# Nanobody mutations against a bacterial DUF86 domain-containing protein

Target sequence: MVRPEVLQRRLEQLAFYLEVLERLRRYDEATFLADPEHYGSAERFLQLAIEALNDMGGHVVADLQLGRVQWARDIPRLLREKGYLDPHLESIWLQMIGFRNILVHDYLDLDRRVVYRVLQEHLDDLRALAAVFARFLE

Starting nanobody, numbered sequentially along the chain: QVQLVESGGGLVQAGGSLRLSCAASRSILMLYAIGWYRQAPGKQRELVADISSIGSTNYADSVKGRFTIARDNAKNTAYLQMNSLKPEDTAVYYCNAGITGYTGIDLWGQGTQVTVSS

Predicted complex (target, then binder):
């Protein structure tokens, strides 16, 4: 039902994005905010990481027929309701979806100090969400 | 389910060396921090060494200078090099793959016996 090779490729892509993001953590906040190459890279790879999670979630929801997806936020909800995701990880994922929407659609609301905080404090949250999908590789 | 498999345990004389390996059945270890734990008869399981997803290492005081943890993400494998082995290192050694701040998503191996004779 779930196709493990599809998830495996997405997990490998996400791991690469996280590797780049991890290297960007070396900059202090002032240096990070002063250089578009630092914050631009962080913003782009955070966007790609969150999109990879949403894509994997959409594949699992579809392959297991867990419900209708109309909005990205439906994906964490359906996975939690069906027992594949705990409420703490659902909350984190919903916050990441919101953050990704700002990165893509509305730079007027983007506070790059939030980008720096996500980079410094929340990469393990992205790894934990990715690990949800590693368990489907059975 | 993705499984961790330890190898490289065995019987060795004091002062000798062993290299433990931990491999996952799928190429996913790059997401995880990897830890080696050990449990001797009658004792609680204890952390021996860990290595973050990016290579930062930490060691228990009892093994510093003698043990080295490493990972090879391309081979989806982690290693524990154990040198200058002592009888008190005798234990079942377990590989763990986990993420800091999260429980219930860890992967564990079944363990490999290390026995150090006098």
């Amino acid at each position: 039902m779930v196709r493990p090779e599809v998830l495996q490729r997405r997990l490998e892509q996400l791991a690469f994005y996280l590797e780049v993001l991890e290297r960007l953590r070396r900059y202090d906040e002032a240096t990070f905010l002063a250089d578009p190459e630092h914050y631009g890279s962080a913003e782009r790879f955070l966007q790609l990481a969150i999109e990879a999670l949403n894509d994997m979630g959409g594949h699992v929801v579809a392959d297991l027929q867990l419900g209708r997806v109309q909005w990205a936020r439906d994906i964490p909800r359906l996975l939690r309701e069906k027992g594949y995701l705990d409420p703490h990880l659902e909350s984190i994922w919903l916050q990441m979806i919101g953050f990704r929407n700002i990165l893509v659609h509305d730079y007027l609301d983007l506070d790059r100090r939030v980008v720096y905080r996500v980079l410094q404090e929340h990469l393990d949250d992205l790894r934990a969400l990715a690990a949800v999908f590693a368990r489907f590789l059975e | 389910q993705v499984q961790l498999v330890e190898s490289g345990g065995g019987l060795v004389q004091a002062g000798g060396s062993l290299r433990l390996s931990c491999a996952a059945s799928r190429s996913i270890l790059m997401l995880y921090a990897i830890g080696w734990y050990r449990q001797a008869p009658g004792k609680q399981r204890e952390l021996v060494a860990d290595i973050s997803s990016i290579g930062s290492t930490n060691y228990a005081d009892s093994v510093k200078g003698r043990f080295t943890i490493a990972r090879d993400n391309a081979k989806n494998t982690a290693y524990l090099q154990m040198n200058s082995l002592k009888p008190e290192d005798t234990a079942v050694y377990y590989c763990n793959a986990g993420i800091t701040g999260y429980t219930g998503i860890d992967l564990w191996g079944q363990g490999t016996q290390v026995t150090v004779s006098s």

All structures and binding outcomes here are computer predictions, not measurements.

## Step 1: Ser27 to Thr, Ile28 to Thr, Ile54 to Leu

Do these binder mutations damage the interface? Yes, predicted binding suffers greatly.

In the starting CDR1, Ser27's backbone hydrogen-bonds to target Gln8 and Ile28 rests against target Ala134. In CDR2, Ile54 meets target Glu22. The variant has no reliable pose. Polar threonine may suit Ala134 poorly, but the three effects cannot be separated.

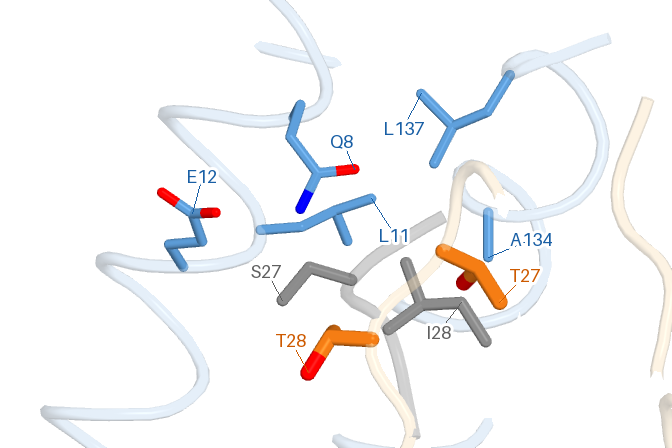
Ser27 to Thr and Ile28 to Thr, overlaid on the earlier pose near Gln8 and Ala134, with old side chains gray, new ones orange and target residues blue. The close-ups each come from a single predicted structure, whose polar contacts are dashed; a bond that most other predictions lack is treated as absent in the text.

## Step 2: Tyr102 to Ser

Will this CDR3 mutation let the binder engage the target more strongly? No, far less strongly, the model predicts.

Tyr102 lies against target His88, Leu89, Ile92, Asp125 and Ala128, and hydrogen-bonds to Asp125. With serine, the model cannot place the binder confidently. The loop, as it stands, probably depends on the ring's bulk and reach.

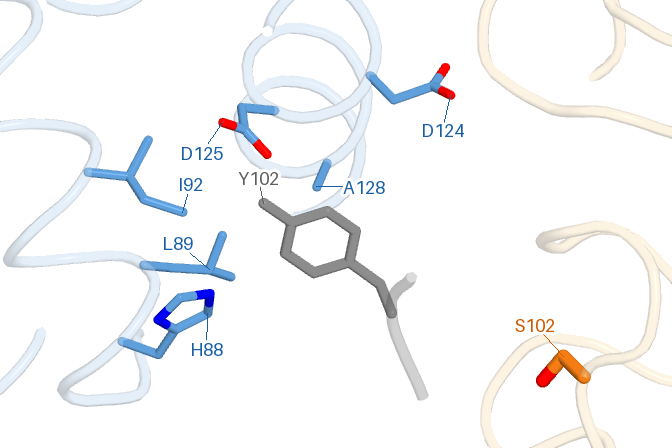
Tyr102 to Ser, overlaid on the earlier pose near target His88, Ile92 and Asp125.

## Step 3: Ser53 to His

Would this CDR2 mutation make binding worse or better? Better, by prediction, and it carries forward.

Ser53 simply rests against target Arg127. Histidine keeps that contact and hydrogen-bonds to both Arg127 and target Glu22. Its longer reach and ability to donate and accept hydrogen bonds plausibly suit these oppositely charged residues.

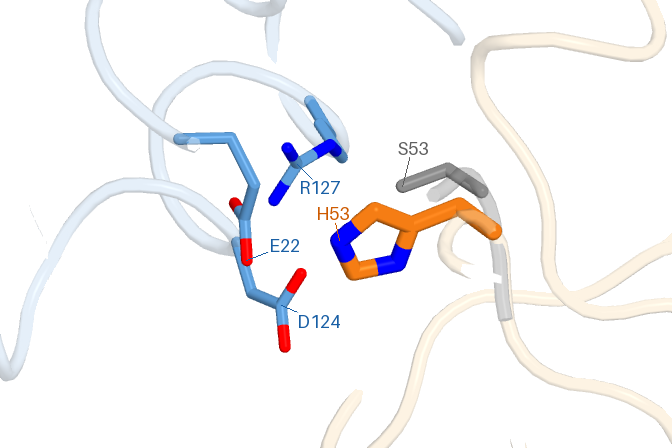
Ser53 to His, with target Glu22 and Arg127.

## Step 4: Arg26 to Lys, Ile28 to Val, Asp106 to Glu

Does this trio harm the interface? No, it likely benefits binding, and all three are kept.

Lys26 retains arginine's packing against target Leu137 and adds hydrogen bonds to the backbone of Ala134 and Leu137. Val28 settles on Ala134, whereas Ile28 only grazes the target after step 3. Binder Met30 and Leu31 gain contacts with target Leu11 and Ala131 respectively, while binder Tyr32 slips off Ala131. CDR3 position 106 has no lasting contact either way. CDR1 may fit better, though no single mutation can be credited.

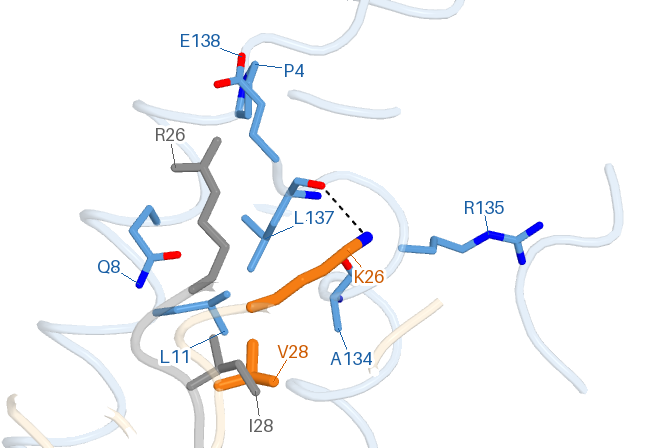
Arg26 to Lys and Ile28 to Val, with target Ala134 and Leu137.

## Step 5: Tyr102 to Phe

Will phenylalanine strengthen the binder's hold? No, the predicted hold is much weaker.

Tyr102 here contacts target Leu89, Asp125 and Ala128. Phenylalanine lacks only the hydroxyl, yet no dependable pose emerges. Together with step 2, this suggests that neither ring nor hydroxyl suffices in this loop, and that a well-placed hydrogen bond to Asp125 matters.

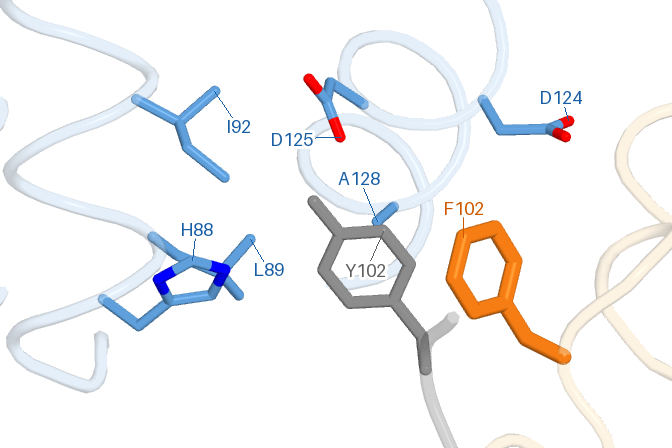
Tyr102 to Phe, overlaid on the earlier pose near target Leu89 and Asp125.

## Step 6: Val28 to Ser, Tyr32 to Trp, Tyr102 to Gln

Would binding be worse or better with these mutations? Far worse, the model predicts.

Serine removes the hydrophobic partner of target Ala134, tryptophan enlarges a CDR1 residue that just brushes target Ala131, and glutamine replaces the ring beside target Asp125. The pose becomes uncertain, and any of them could be responsible.

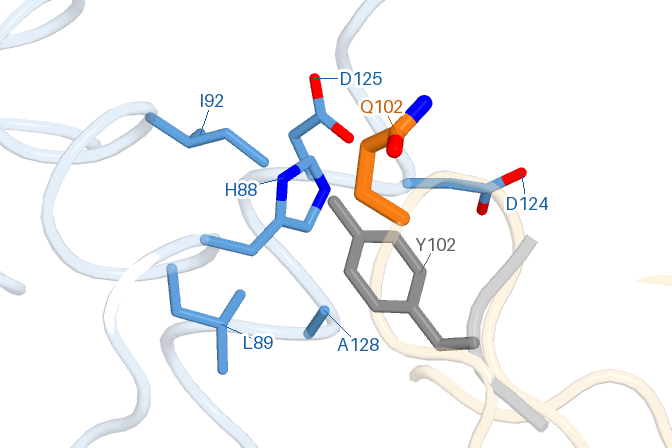
Tyr102 to Gln, overlaid on the earlier pose near target Asp125 and Ala128.

## Step 7: Ser27 to Thr, Val28 to Ala, Ile99 to Val

Do these mutations weaken the interface? Yes, severely, in the prediction.

Val28 covers target Ala134, and CDR3's Ile99 spans target Asp124, Arg127 and Ala128. Shortening both may leave gaps, while threonine's branch could disturb position 27's backbone bond to target Gln8. Without a credible pose, these remain guesses.

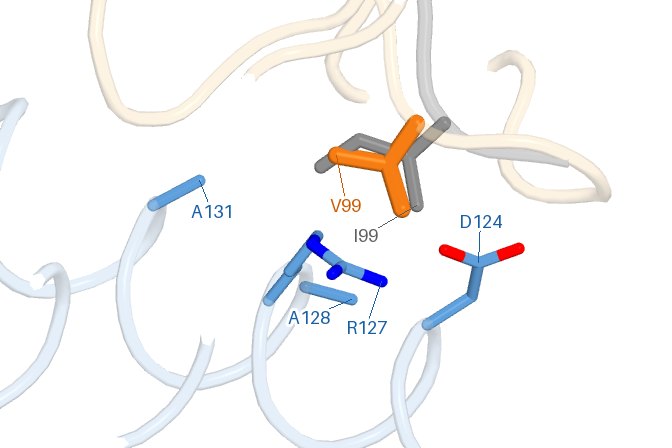
Ile99 to Val, with target Asp124, Arg127 and Ala128.

## Step 8: Val28 to Thr, Thr100 to Leu, Tyr102 to Phe

Will this combination bind more strongly? No, it is expected to bind far less strongly.

The model finds no settled arrangement. Phe102, unable to hydrogen-bond its side chain to target Asp125, could account for this alone, as in step 5. Little can therefore be concluded about threonine facing target Ala134, or leucine where CDR3's Thr100 skims target Asp124.

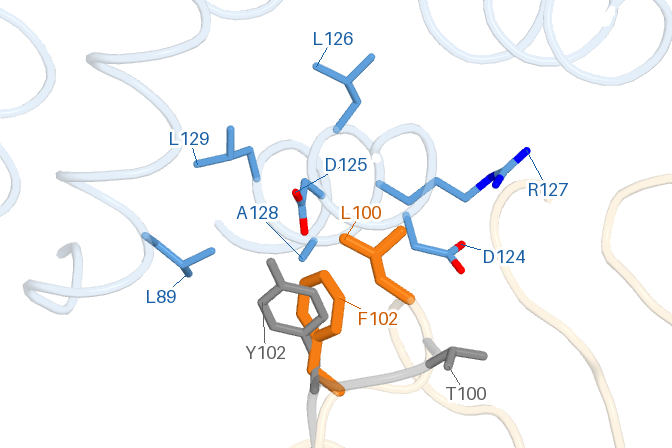
Thr100 to Leu and Tyr102 to Phe, overlaid on the earlier pose near target Asp124 and Asp125.

## Step 9: Thr100 to Asn, Tyr102 to Ser

Would this pair make the binder worse or better? Neither, by prediction, so the step 4 variant remains the best design so far.

Asn100 gains a backbone hydrogen bond to target Asp124. Ser102 gives up tyrosine's packing but bonds to target Asp125 through both backbone and side chain. Binder Ile54 gains contacts with target Glu19 and Arg23, while Lys26 loses its bond to target Ala134.

Unlike in step 2, serine is tolerated. Asn100 may help the loop trade packing for hydrogen bonds, although the mutations from steps 3 and 4 are also present now.

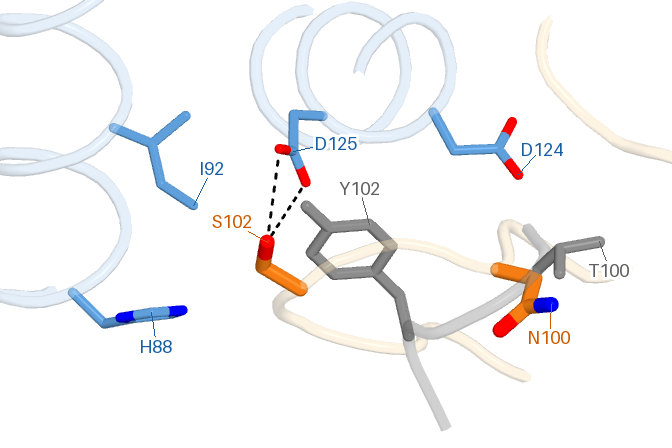
Thr100 to Asn and Tyr102 to Ser near target Asp124 and Asp125, with the old binder overlaid on the new pose.

## Step 10: Leu31 to Asp, His53 to Gln, Ile105 to Trp

Is the interface damaged by these mutations? Yes, binding likely suffers badly.

Aspartate puts a charge where Leu31 covers target Ala130 and Ala131. Tryptophan may crowd the spot where CDR3's Ile105 meets target Ala128 and Ala131, and glutamine may not reproduce histidine's bond to target Arg127. No trustworthy pose remains to distinguish these possibilities.

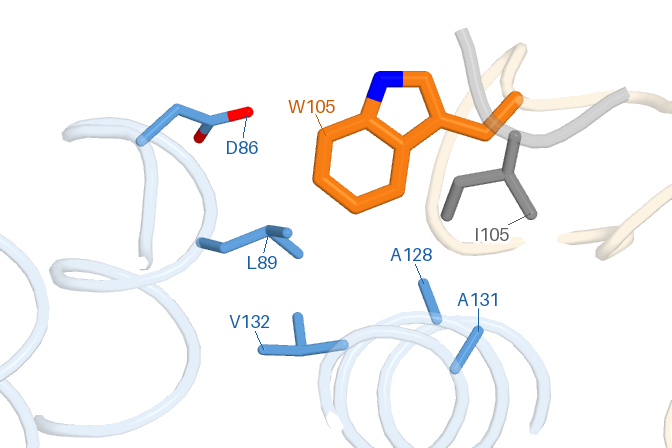
Ile105 to Trp, overlaid on the earlier pose near target Ala128 and Ala131.

## Step 11: Thr100 to Asn, Tyr102 to Ser, Gly104 to Thr

Will these CDR3 mutations strengthen binding? Yes, the model predicts so, and this becomes the best design so far.

The contact changes of step 9 recur, and Ser102 also touches target Ile92 and forms a backbone hydrogen bond to target His88. Only Thr104 distinguishes the two variants, yet it makes no persistent target contact. Replacing flexible glycine may steady the loop.

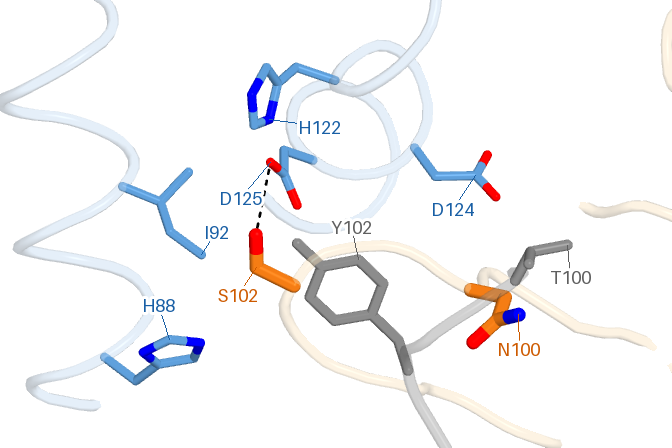
Thr100 to Asn and Tyr102 to Ser near target His88, Asp124 and Asp125, with the old binder overlaid on the new pose.

## Step 12: Ser27 to Arg, Ser102 to Arg

Would two arginines make binding worse or better? Better, in the model, and both carry forward.

Arg102 keeps serine's backbone bonds and Ile92 contact. It adds a salt bridge with target Asp125, a hydrogen bond to Gln95 and packing against His122 and Asp125. Binder Thr103 also gains a bond to target His88. Arg27 merely preserves the backbone bond to target Gln8. A long, positive side chain beside Asp125 is the likelier explanation, though neither mutation is tested alone.

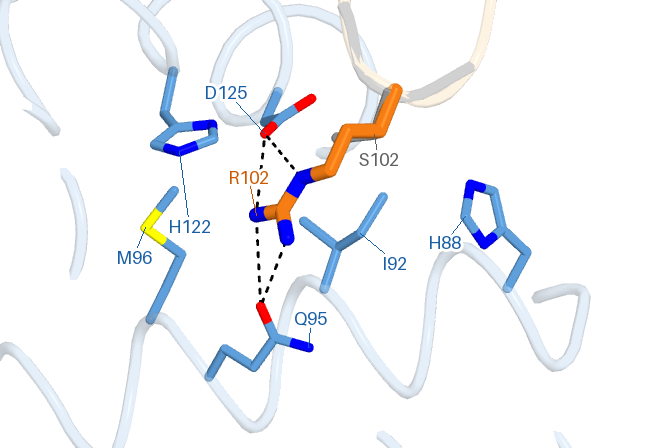
Ser102 to Arg, with target Gln95, His122 and Asp125.

## Step 13: Arg27 to Tyr

Does tyrosine here hurt the interface? Yes, predicted binding falls sharply.

The binder's placement becomes unreliable. Serine and arginine both bond to target Gln8 through their backbone, so the contacts do not explain this. A bulky ring may disturb CDR1's shape.

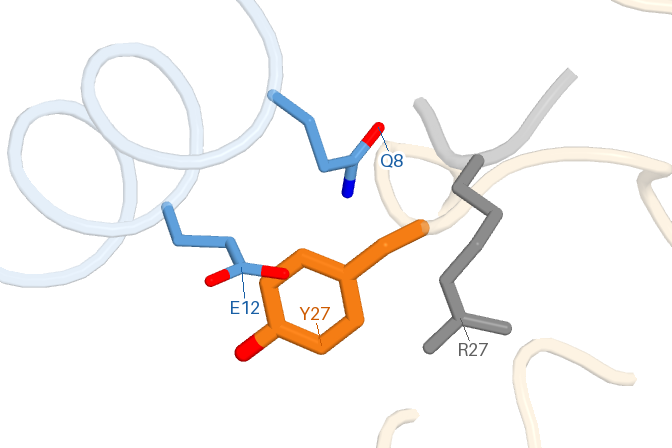
Arg27 to Tyr, with target Gln8 and Glu12.

## Step 14: His53 to Phe, Asn100 to Ser, Ile105 to Leu

Will the binder grip more tightly with these mutations? No, much less tightly, by prediction.

Phe53 still lies against target Arg127 but cannot hydrogen-bond as histidine does. Ser100 loses the backbone bond to target Asp124, while Leu105 keeps isoleucine's contact with target Ala128. Binder Arg102 loses its bond to target Gln95 and its backbone bond to Asp125. The thinner hydrogen-bond network probably explains the decline.

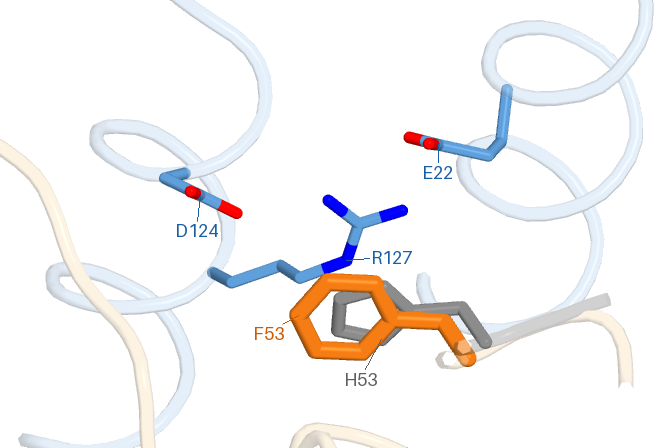
His53 to Phe, with target Glu22 and Arg127.

## Step 15: Gly101 to Val

Would valine in this CDR3 position be worse or better? Far worse for predicted binding.

Gly101 only grazes target Asp124 and Asp125, whereas valine presses against Asp124 and Ala128. Neighboring Arg102, however, loses its Ile92 contact, its Gln95 bond and its backbone bond to His88, which it now only rests against. The added bulk seems to push the loop out of position.

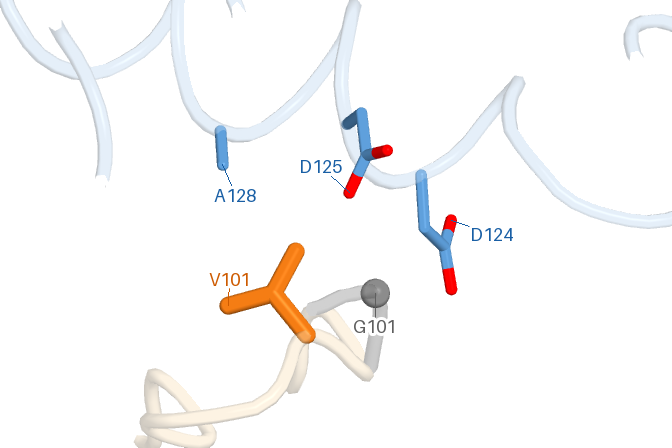
Gly101 to Val, with target Asp124, Asp125 and Ala128.

## What this target wants from a binder

The best design overall comes from step 12 and is predicted to bind far better than the start, with a confidently modelled interface.

Final sequence: QVQLVESGGGLVQAGGSLRLSCAASKRVLMLYAIGWYRQAPGKQRELVADISHIGSTNYADSVKGRFTIARDNAKNTAYLQMNSLKPEDTAVYYCNAGINGRTTIELWGQGTQVTVSS

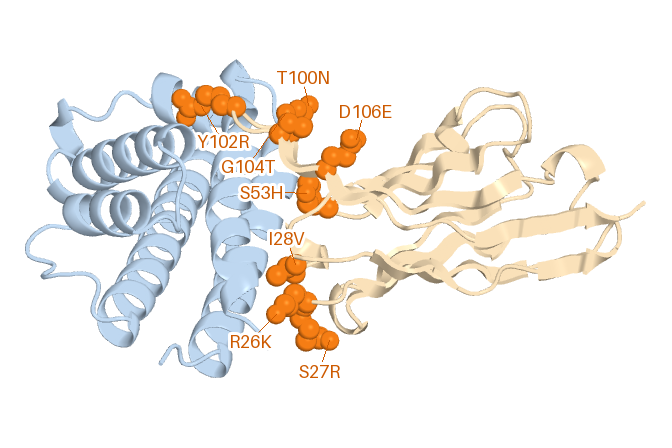
The final complex, with the target pale blue, the binder pale orange and side chains that differ from the start as orange spheres.

In CDR3, the predictions favor a hydrogen-bond donor at 102 facing target Asp125, with arginine in the best design. Around it they favor Asn100 for backbone bonding to target Asp124, glycine at 101, and threonine at 104, apparently for loop shape. In CDR2, they favor histidine at 53 to hydrogen-bond with target Arg127.

The favored design also covers the target's helical alanines with aliphatic side chains: Val28 on Ala134, Met30 on Ala15, Leu31 on Ala130 and Ala131, and Ile99 and Ile105 on Ala128. Lys26 and the backbone of Arg27 hold target Leu137 and Gln8 respectively.

The predictions argue against tyrosine at 27, valine at 101, phenylalanine at 102, and serine at 102 in the original loop. Making the aliphatic positions polar, smaller than these or much bulkier also looks risky, though that evidence comes only from combined mutations.